Client: The target is a BFN domain-containing protein from Nocardia, possibly just one domain of it.

Target sequence: MREVHVVGIRVSDEQAAGEEPKSRAVLMLREALGARRYVPVAIGNAEATAVVLEQEGVTPVEPLTHDLINNLLVALGHPLLEVQISDYRDGTFKSDLIFHGALRVPARVSDAVNVAMRARAPIYVDEQVLDEVALVERSETEG

Starting nanobody, numbered sequentially along the chain: DVQLVESGGGLVQPGGSLRLSCAASESIAGIILLAWYRQGPGEQRELVAVITEEGNTYYADSVKGRFTISRDNAKNMVYLLMSNLRPEDTAVYYCNRDPFDPWGQGTQVTVSS

Co-folded model of the target and the binder:
Amino acid sequence: MREVHVVGIRVSDEQAAGEEPKSRAVLMLREALGARRYVPVAIGNAEATAVVLEQEGVTPVEPLTHDLINNLLVALGHPLLEVQISDYRDGTFKSDLIFHGALRVPARVSDAVNVAMRARAPIYVDEQVLDEVALVERSETEG
Amino acid sequence: DVQLVESGGGLVQPGGSLRLSCAASESIAGIILLAWYRQGPGEQRELVAVITEEGNTYYADSVKGRFTISRDNAKNMVYLLMSNLRPEDTAVYYCNRDPFDPWGQGTQVTVSS
Repeated sequence: MREVHVVGIRVSDEQAAGEEPKSRAVLMLREALGARRYVPVAIGNAEATAVVLEQEGVTPVEPLTHDLINNLLVALGHPLLEVQISDYRDGTFKSDLIFHGALRVPARVSDAVNVAMRARAPIYVDEQVLDEVALVERSETEG
Repeated sequence: DVQLVESGGGLVQPGGSLRLSCAASESIAGIILLAWYRQGPGEQRELVAVITEEGNTYYADSVKGRFTISRDNAKNMVYLLMSNLRPEDTAVYYCNRDPFDPWGQGTQVTVSS
């Protein structure tokens, strides 16, 4: 397992000829040490907004969903310990929220990262996942 | 890439108002996040306001209740209405959708008696 940090959200345009451009959000994770490779994760707009707000220290008047989840975990005495991104298959990442006593709760990466940011919990990626993602991105940029 | 150009800055007295404009080179209708940032003298760039594609707005605590972000998709414009301006609001203001994209020139706002 390699620790990664949230770099931020990239916004890309999707434009077909004659159509209005559409944005999509890509969550950018990066290895904390070593090769410092990137893990790009396509995520939904609401989850991307939540990442940006937390990253920039903007507190909404009412807690958003990920704020509520973390507040609830803390209030119940079960704070998030870490996130593990353990698999990548057919364009989909597998991730889990990790709690004391080796309790694992599956989550989408977008939700898991948002809760981890609020909890200040570390995020880990399996080396196999990193090796798979880094090779795809490297071949395109080295062209 | 969408180019964003800021305008509407100027010199105002404390308590005054200004409206900043951000003109986009292409349609903004599908852009998930549009934001105003500012950078004061000797300071780091900070987020001021965000508007989502759905029209939800979020504000830094320092400007909450005084600033209003809006978007006009028909005109490809983003606005920042600034009210009750204070000297600490003096900064260059930038409009951006992705902080990894190049920043524009910005527009200077100076609040001085």

Consultant: All the structures and binding outcomes here are computational estimates, and none has been measured.

Client: Does Ile31Thr, in the binder's CDR1, cost us anything in binding to the target?

Consultant: No, it is predicted to gain binding. Isoleucine only grazes the target's Ser23, and threonine does the same, so the contacts don't explain the gain. A smaller, more polar side chain may simply suit the edge of the interface. This mutant becomes the working design.

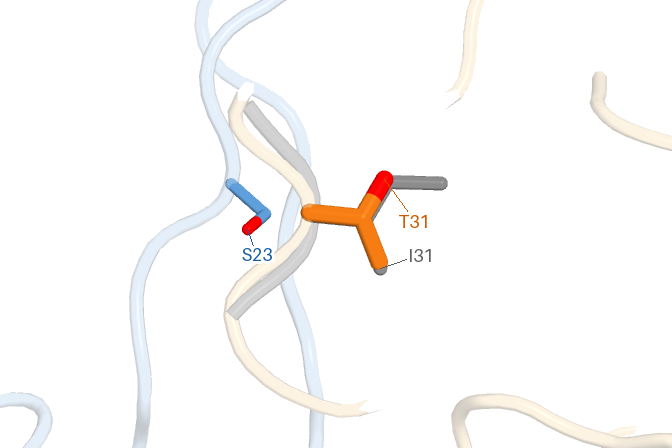
Ile31Thr beside the target's Ser23, with the old side chain in gray, the new one in orange and target residues in blue. In every panel, a dashed line is a polar contact in that particular model; the discussion ignores those that don't recur across predictions.

Client: Say we engineer Phe100Asn into CDR3. Gain, loss, or no real change in binding?

Consultant: A large predicted loss. The phenylalanine lies across the target's strand from Val7 through Gly8 and Ile9 to Arg10, and also reaches Met28. Asparagine keeps only Arg10, and the binder's Ile32 loses touch with the target's Val11. A short, polar amide seems a poor cover for this mostly nonpolar patch, so Phe100 stays.

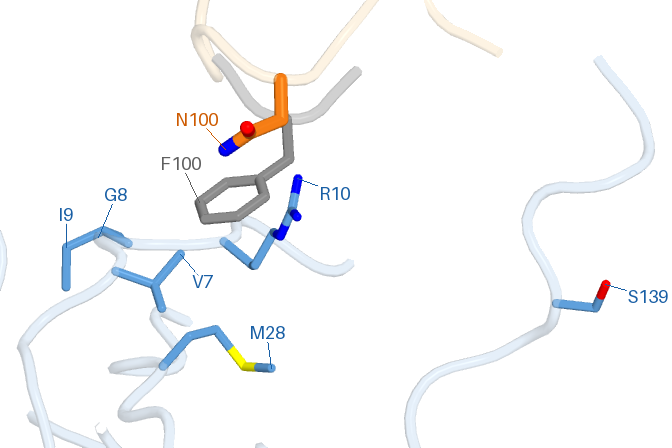
Phe100Asn with the target's Val7, Gly8, Ile9, Arg10 and Met28.

Client: Is Phe100Leu tolerated without loss of affinity?

Consultant: Yes, with predicted affinity about the same. Leucine covers the same target residues as phenylalanine, and the binder's Tyr58 picks up the target's Leu64. That suggests the patch needs hydrophobic bulk and can do without an aromatic ring. With no clear gain, the working design keeps phenylalanine.

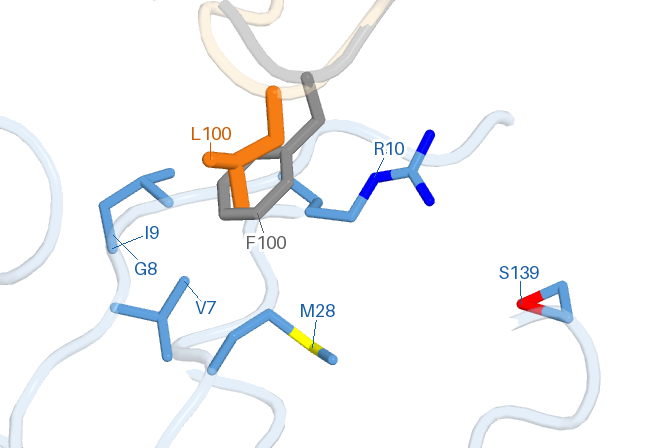
Phe100Leu with the target's Val7 to Arg10 and Met28.

Client: Would Gly30Tyr, in CDR1, cost us any binding?

Consultant: No, binding holds in the prediction. Glycine uses its backbone to hydrogen-bond with the target's Ser23, including a bond to that residue's own backbone. Tyrosine gives up the backbone-to-backbone bond, keeps the other, and rests against the target's Glu20 and Lys22. The new packing may offset the lost bond, and we stay with Gly30.

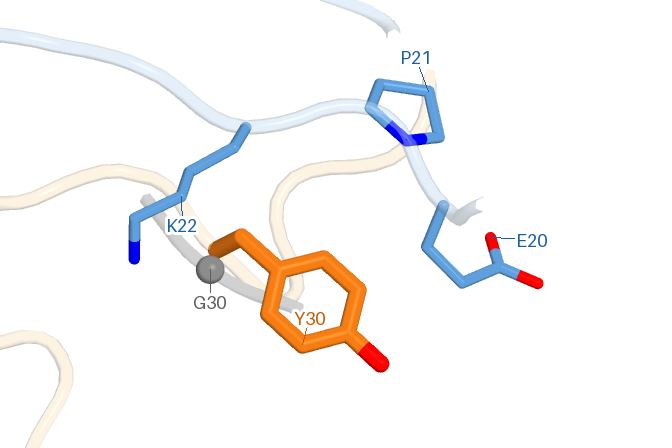
Gly30Tyr near the target's Glu20, Pro21 and Lys22.

Client: Suppose we put Arg97His into CDR3. Gain, loss, or no real change?

Consultant: A predicted loss. Arginine forms a salt bridge with the target's Asp13, whereas histidine, shorter and mostly uncharged, only brushes the target's Val11. The binder's Ile32 also loses its backbone hydrogen bond to the target's Ser23, though the binder's Tyr58 gains contact with Leu64. Arginine's reach and charge probably both matter, and it stays.

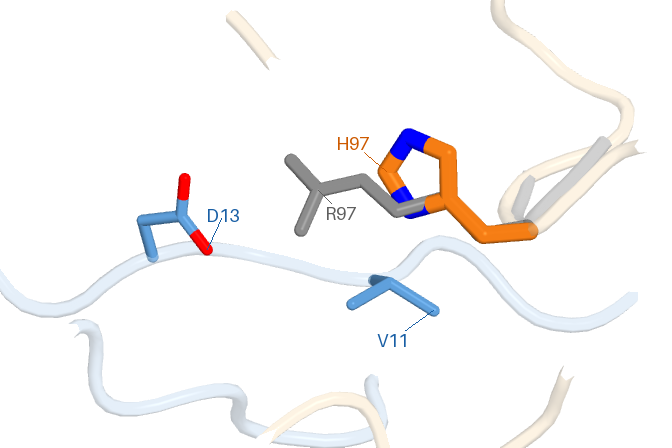
Arg97His with the target's Val11 and Asp13.

Client: Can the binder take Phe100Asp without losing affinity?

Consultant: No, predicted affinity falls sharply. Aspartate makes salt bridges with the target's Arg10 and Arg138, but gives up the packing on Val7, Gly8, Ile9 and Met28. Elsewhere the binder's Tyr58 gains the target's Leu64, while its Ile32 loses the bond to Ser23. The charge pairs apparently cannot make up for the uncovered nonpolar surface, so the change is dropped.

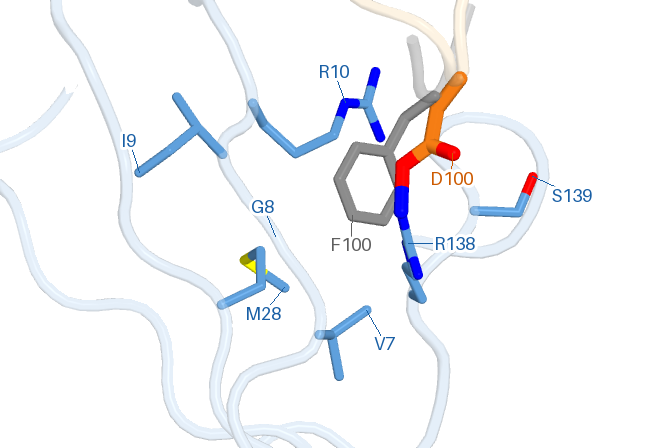
Phe100Asp with the target's Val7 to Arg10, Met28 and Arg138.

Client: Does Asp98Trp, also in CDR3, cost us anything?

Consultant: Yes, a great deal of predicted binding. Aspartate sits against the target's Arg10 and Val11, forming a salt bridge with the first and a hydrogen bond to the backbone of the second. Tryptophan instead lies against the target's Gly8, Ile9, Val52 and Gln55, and bonds to the Ile9 backbone.

The binder's Asp101 also loses its own salt bridge to Arg10, and its Gly30 and Ile32 each lose a hydrogen bond to the target's Ser23. The bulky ring seems to unsettle both loops as well as removing a charge pair. We keep Asp98.

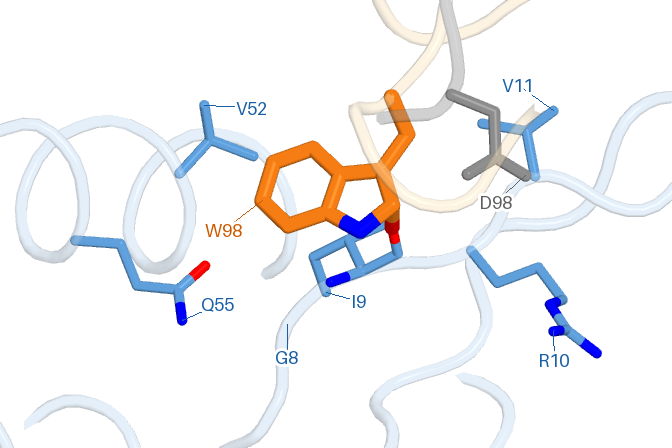
Asp98Trp with the target's Gly8 to Val11, Val52 and Gln55.

Client: Say we engineer in Phe100Glu. Which way does binding go, if it moves at all?

Consultant: Down in the prediction, though less than with aspartate. Glutamate touches the target's Arg10 and forms a salt bridge with Arg138, but leaves the rest of phenylalanine's patch, and the binder's Asp98 stops packing against the target's Val11. Again, charge looks like a poor substitute for hydrophobic cover. The working design is unchanged.

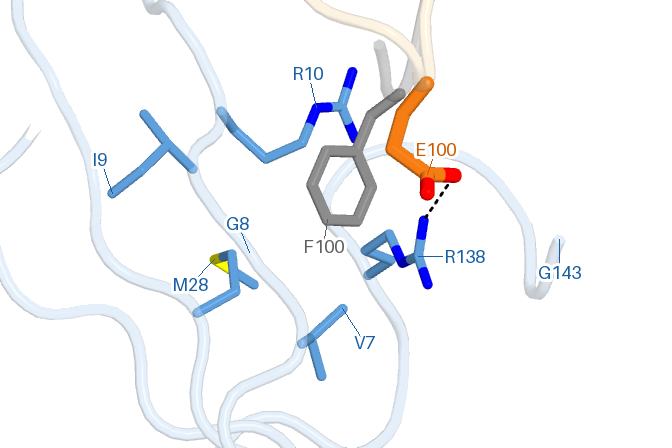
Phe100Glu with the target's Val7 to Arg10, Met28 and Arg138.

Client: Is Asp98Phe tolerated without loss of affinity?

Consultant: No, the predicted loss is large. The ring meets the target's Ile9, Val11 and Val52, but can supply neither the salt bridge to Arg10 nor the hydrogen bond to Val11. The binder's Ile32 gains the target's Arg24 while losing Val11 and the Ser23 bond, and its Phe100 comes off Met28. As with tryptophan, nonpolar packing does not appear to replace the polar links, so aspartate stays.

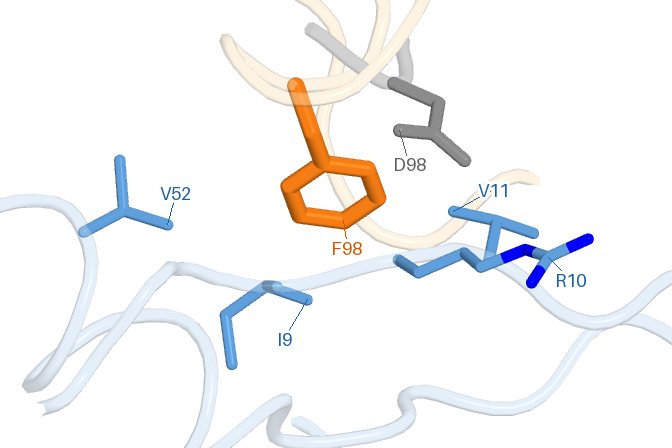
Asp98Phe with the target's Ile9, Arg10, Val11 and Val52.

Client: Do we give up any binding with Tyr59Ile in CDR2?

Consultant: Yes, binding is predicted to weaken. Both side chains make only glancing contact with the target's Val58, so the contacts offer no explanation. Tyrosine might help support the binder's own structure here, but that is a guess. We keep it.

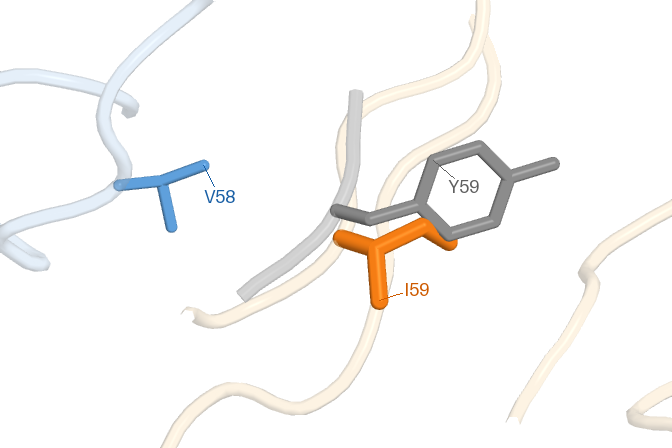
Tyr59Ile beside the target's Val58.

Client: If we make Phe100Ala, is that a gain, a loss, or no real change?

Consultant: A predicted loss, so it is not carried forward. Of phenylalanine's partners on the target, alanine retains only Arg10. It fares better than asparagine or aspartate, which suggests that a short polar group here carries a penalty beyond the missing bulk.

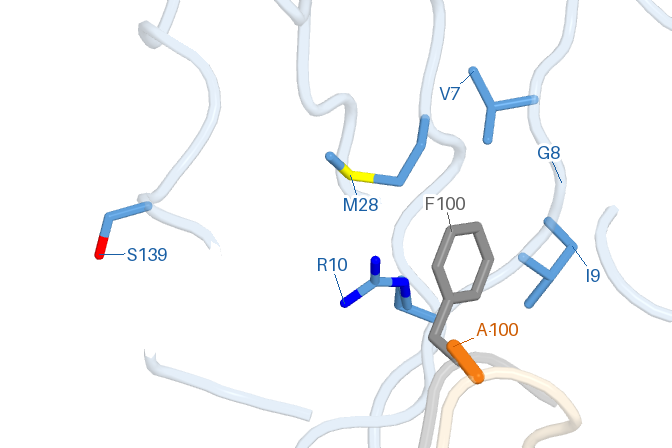
Phe100Ala with the target's Val7 to Arg10 and Met28.

Client: Does the binder tolerate Glu53Asp in CDR2?

Consultant: Yes, with computed affinity essentially unchanged. Both acids hydrogen-bond to Asn45 on a target helix, so the shorter side chain seems to have enough reach. The working design keeps glutamate.

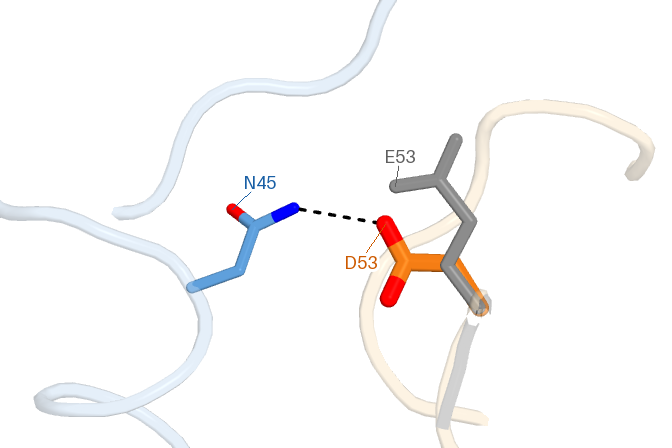
Glu53Asp beside the target's Asn45.

Client: Does Asp98Asn cost us anything in binding?

Consultant: Yes, predicted binding drops, though less than with the aromatic residues. Asparagine still lies against the target's Arg10, but the salt bridge and the contacts with Val11 are gone, as is the bridge from the binder's Asp101 to Arg10. Since asparagine is nearly the same shape as aspartate, this points to the negative charge itself as important. Asp98 stays.

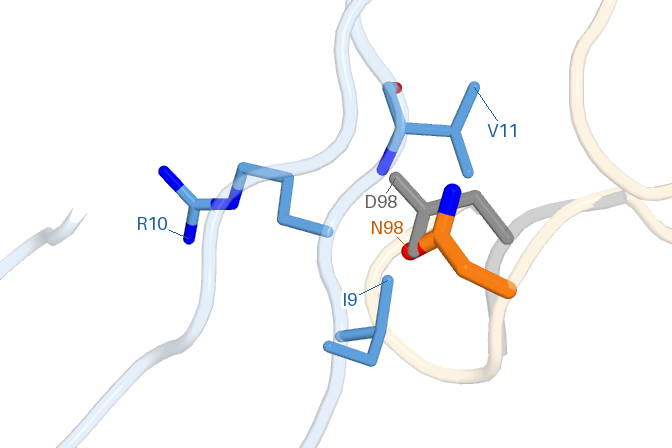
Asp98Asn with the target's Ile9, Arg10 and Val11.

Client: Say we engineer Tyr58Asp into CDR2. Gain, loss, or no real change?

Consultant: A large predicted loss. Tyrosine rests on the target's helical Thr49 and Leu53 and on Pro60 in a loop. The mutant's placement on the target is too uncertain to say what aspartate touches. A small, charged side chain is plausibly a poor match for that largely nonpolar surface, and we keep tyrosine.

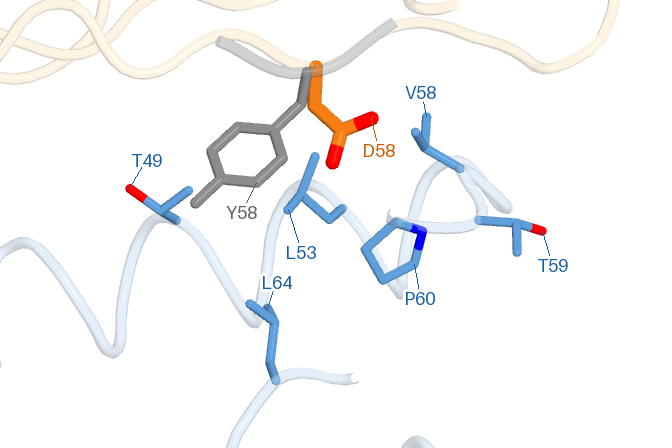
Tyr58Asp with the target's Thr49, Leu53, Pro60 and nearby residues.

Client: Is Leu33Trp, in CDR1, tolerated without loss of affinity?

Consultant: No, affinity is expected to fall. Leucine sits against Thr49 and Val52 on the target's helix. Tryptophan keeps Val52 and reaches Ile9, Val11 and Ala48, but leaves Thr49, while the binder's Ile32 picks up the target's Arg24. Touching more residues need not mean fitting better, and the ring may be too large for this spot. Leu33 stays.

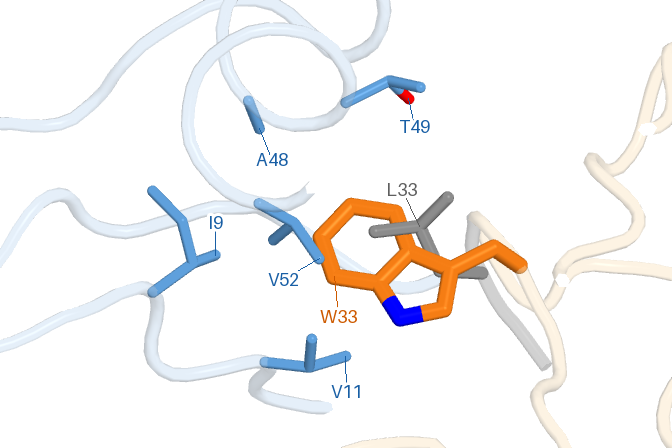
Leu33Trp with the target's Ile9, Val11, Ala48, Thr49 and Val52.

Client: Would Leu33Val cost us any binding?

Consultant: Yes, and the predicted loss is large. Valine keeps the target's Thr49, which the binder's Thr52 now touches too, but it no longer reaches the target's Val52. The binder's Gly30 and Ile32 each lose a hydrogen bond to the target's Ser23, and Ile32 comes away from Val11. The shorter, branched side chain may change how CDR1 sits. With both a larger and a smaller residue faring worse, leucine looks well sized, and we keep it.

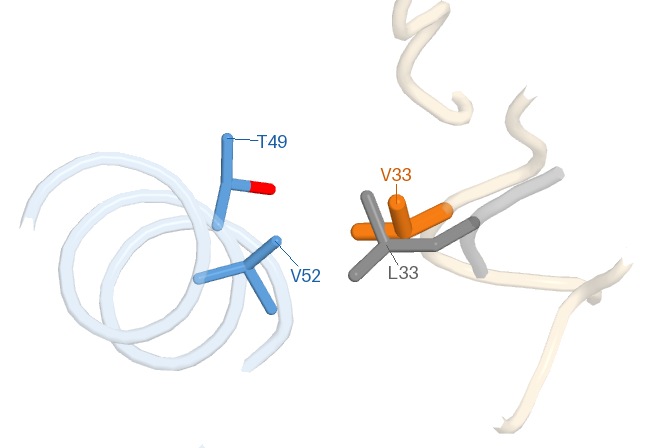
Leu33Val with the target's Thr49 and Val52.

Client: Suppose we put Ile32Phe into CDR1. Gain, loss, or no real change?

Consultant: A predicted gain. Isoleucine touches the target's Val11, Ser23, Ala25 and Asn45. Phenylalanine gives up the packing against Ser23 while keeping the backbone hydrogen bond to it, holds the other contacts, and adds Ile9 and Ala48. The ring appears to fill the mostly nonpolar space between the target's strands and helix more completely. This change joins the working design.

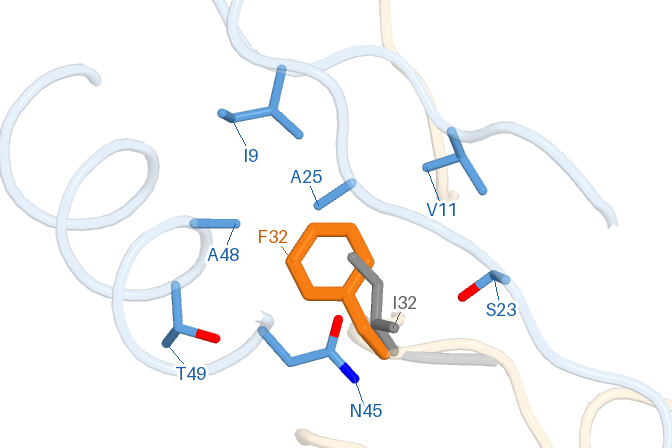
Ile32Phe with the target's Ile9, Val11, Ser23, Ala25, Asn45 and Ala48.

Client: Which design comes out best overall?

Consultant: The one carrying Ile31Thr and Ile32Phe. It is predicted to bind much better than the starting nanobody, and its interface is modelled with confidence.

Its sequence is: DVQLVESGGGLVQPGGSLRLSCAASESIAGTFLLAWYRQGPGEQRELVAVITEEGNTYYADSVKGRFTISRDNAKNMVYLLMSNLRPEDTAVYYCNRDPFDPWGQGTQVTVSS

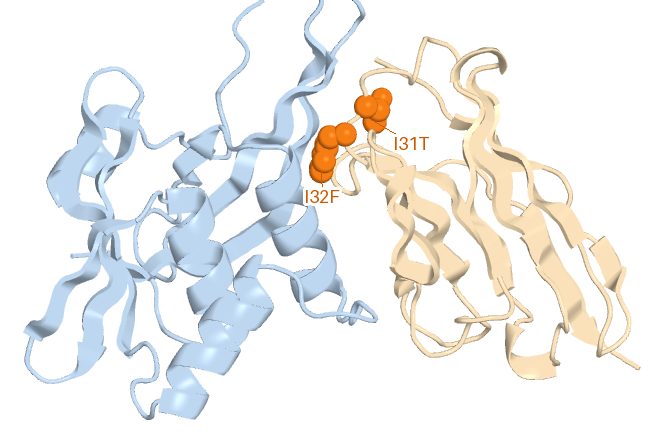
The whole final complex, with the target in pale blue, the binder in pale orange, and the changed side chains, Thr31 and Phe32, as orange spheres.

Client: So what does this target want from a binder?

Consultant: The predictions favor well-fitted hydrophobic side chains alongside specific charge pairs. Binder position 100 does best with phenylalanine or leucine over the target's Val7 to Arg10. Position 32 favors phenylalanine between the strands and the helix, position 33 leucine against Thr49 and Val52, and position 58 tyrosine on Leu53 and Pro60. For charge, they favor the binder's Asp98 facing the target's Arg10, joined by Asp101, and the binder's Arg97 facing Asp13.

Around that core, the binder's CDR1 backbone bonds to the target's Ser23, and either acid at position 53 serves the target's Asn45. Position 30 accepts glycine or tyrosine, while Thr31 and Tyr59 are favored for reasons the contacts leave open. The binder's framework also takes part, with Leu47 against the target's Glu56 and Val58 and Lys64 bonded to the Thr59 backbone, though neither position is varied here.

The predictions argue against small or polar residues at 100, aspartate at 58, removing the charge at 97 or 98, and making 33 larger or smaller. They favor keeping the existing fit over adding a salt bridge or extra contacts at its expense.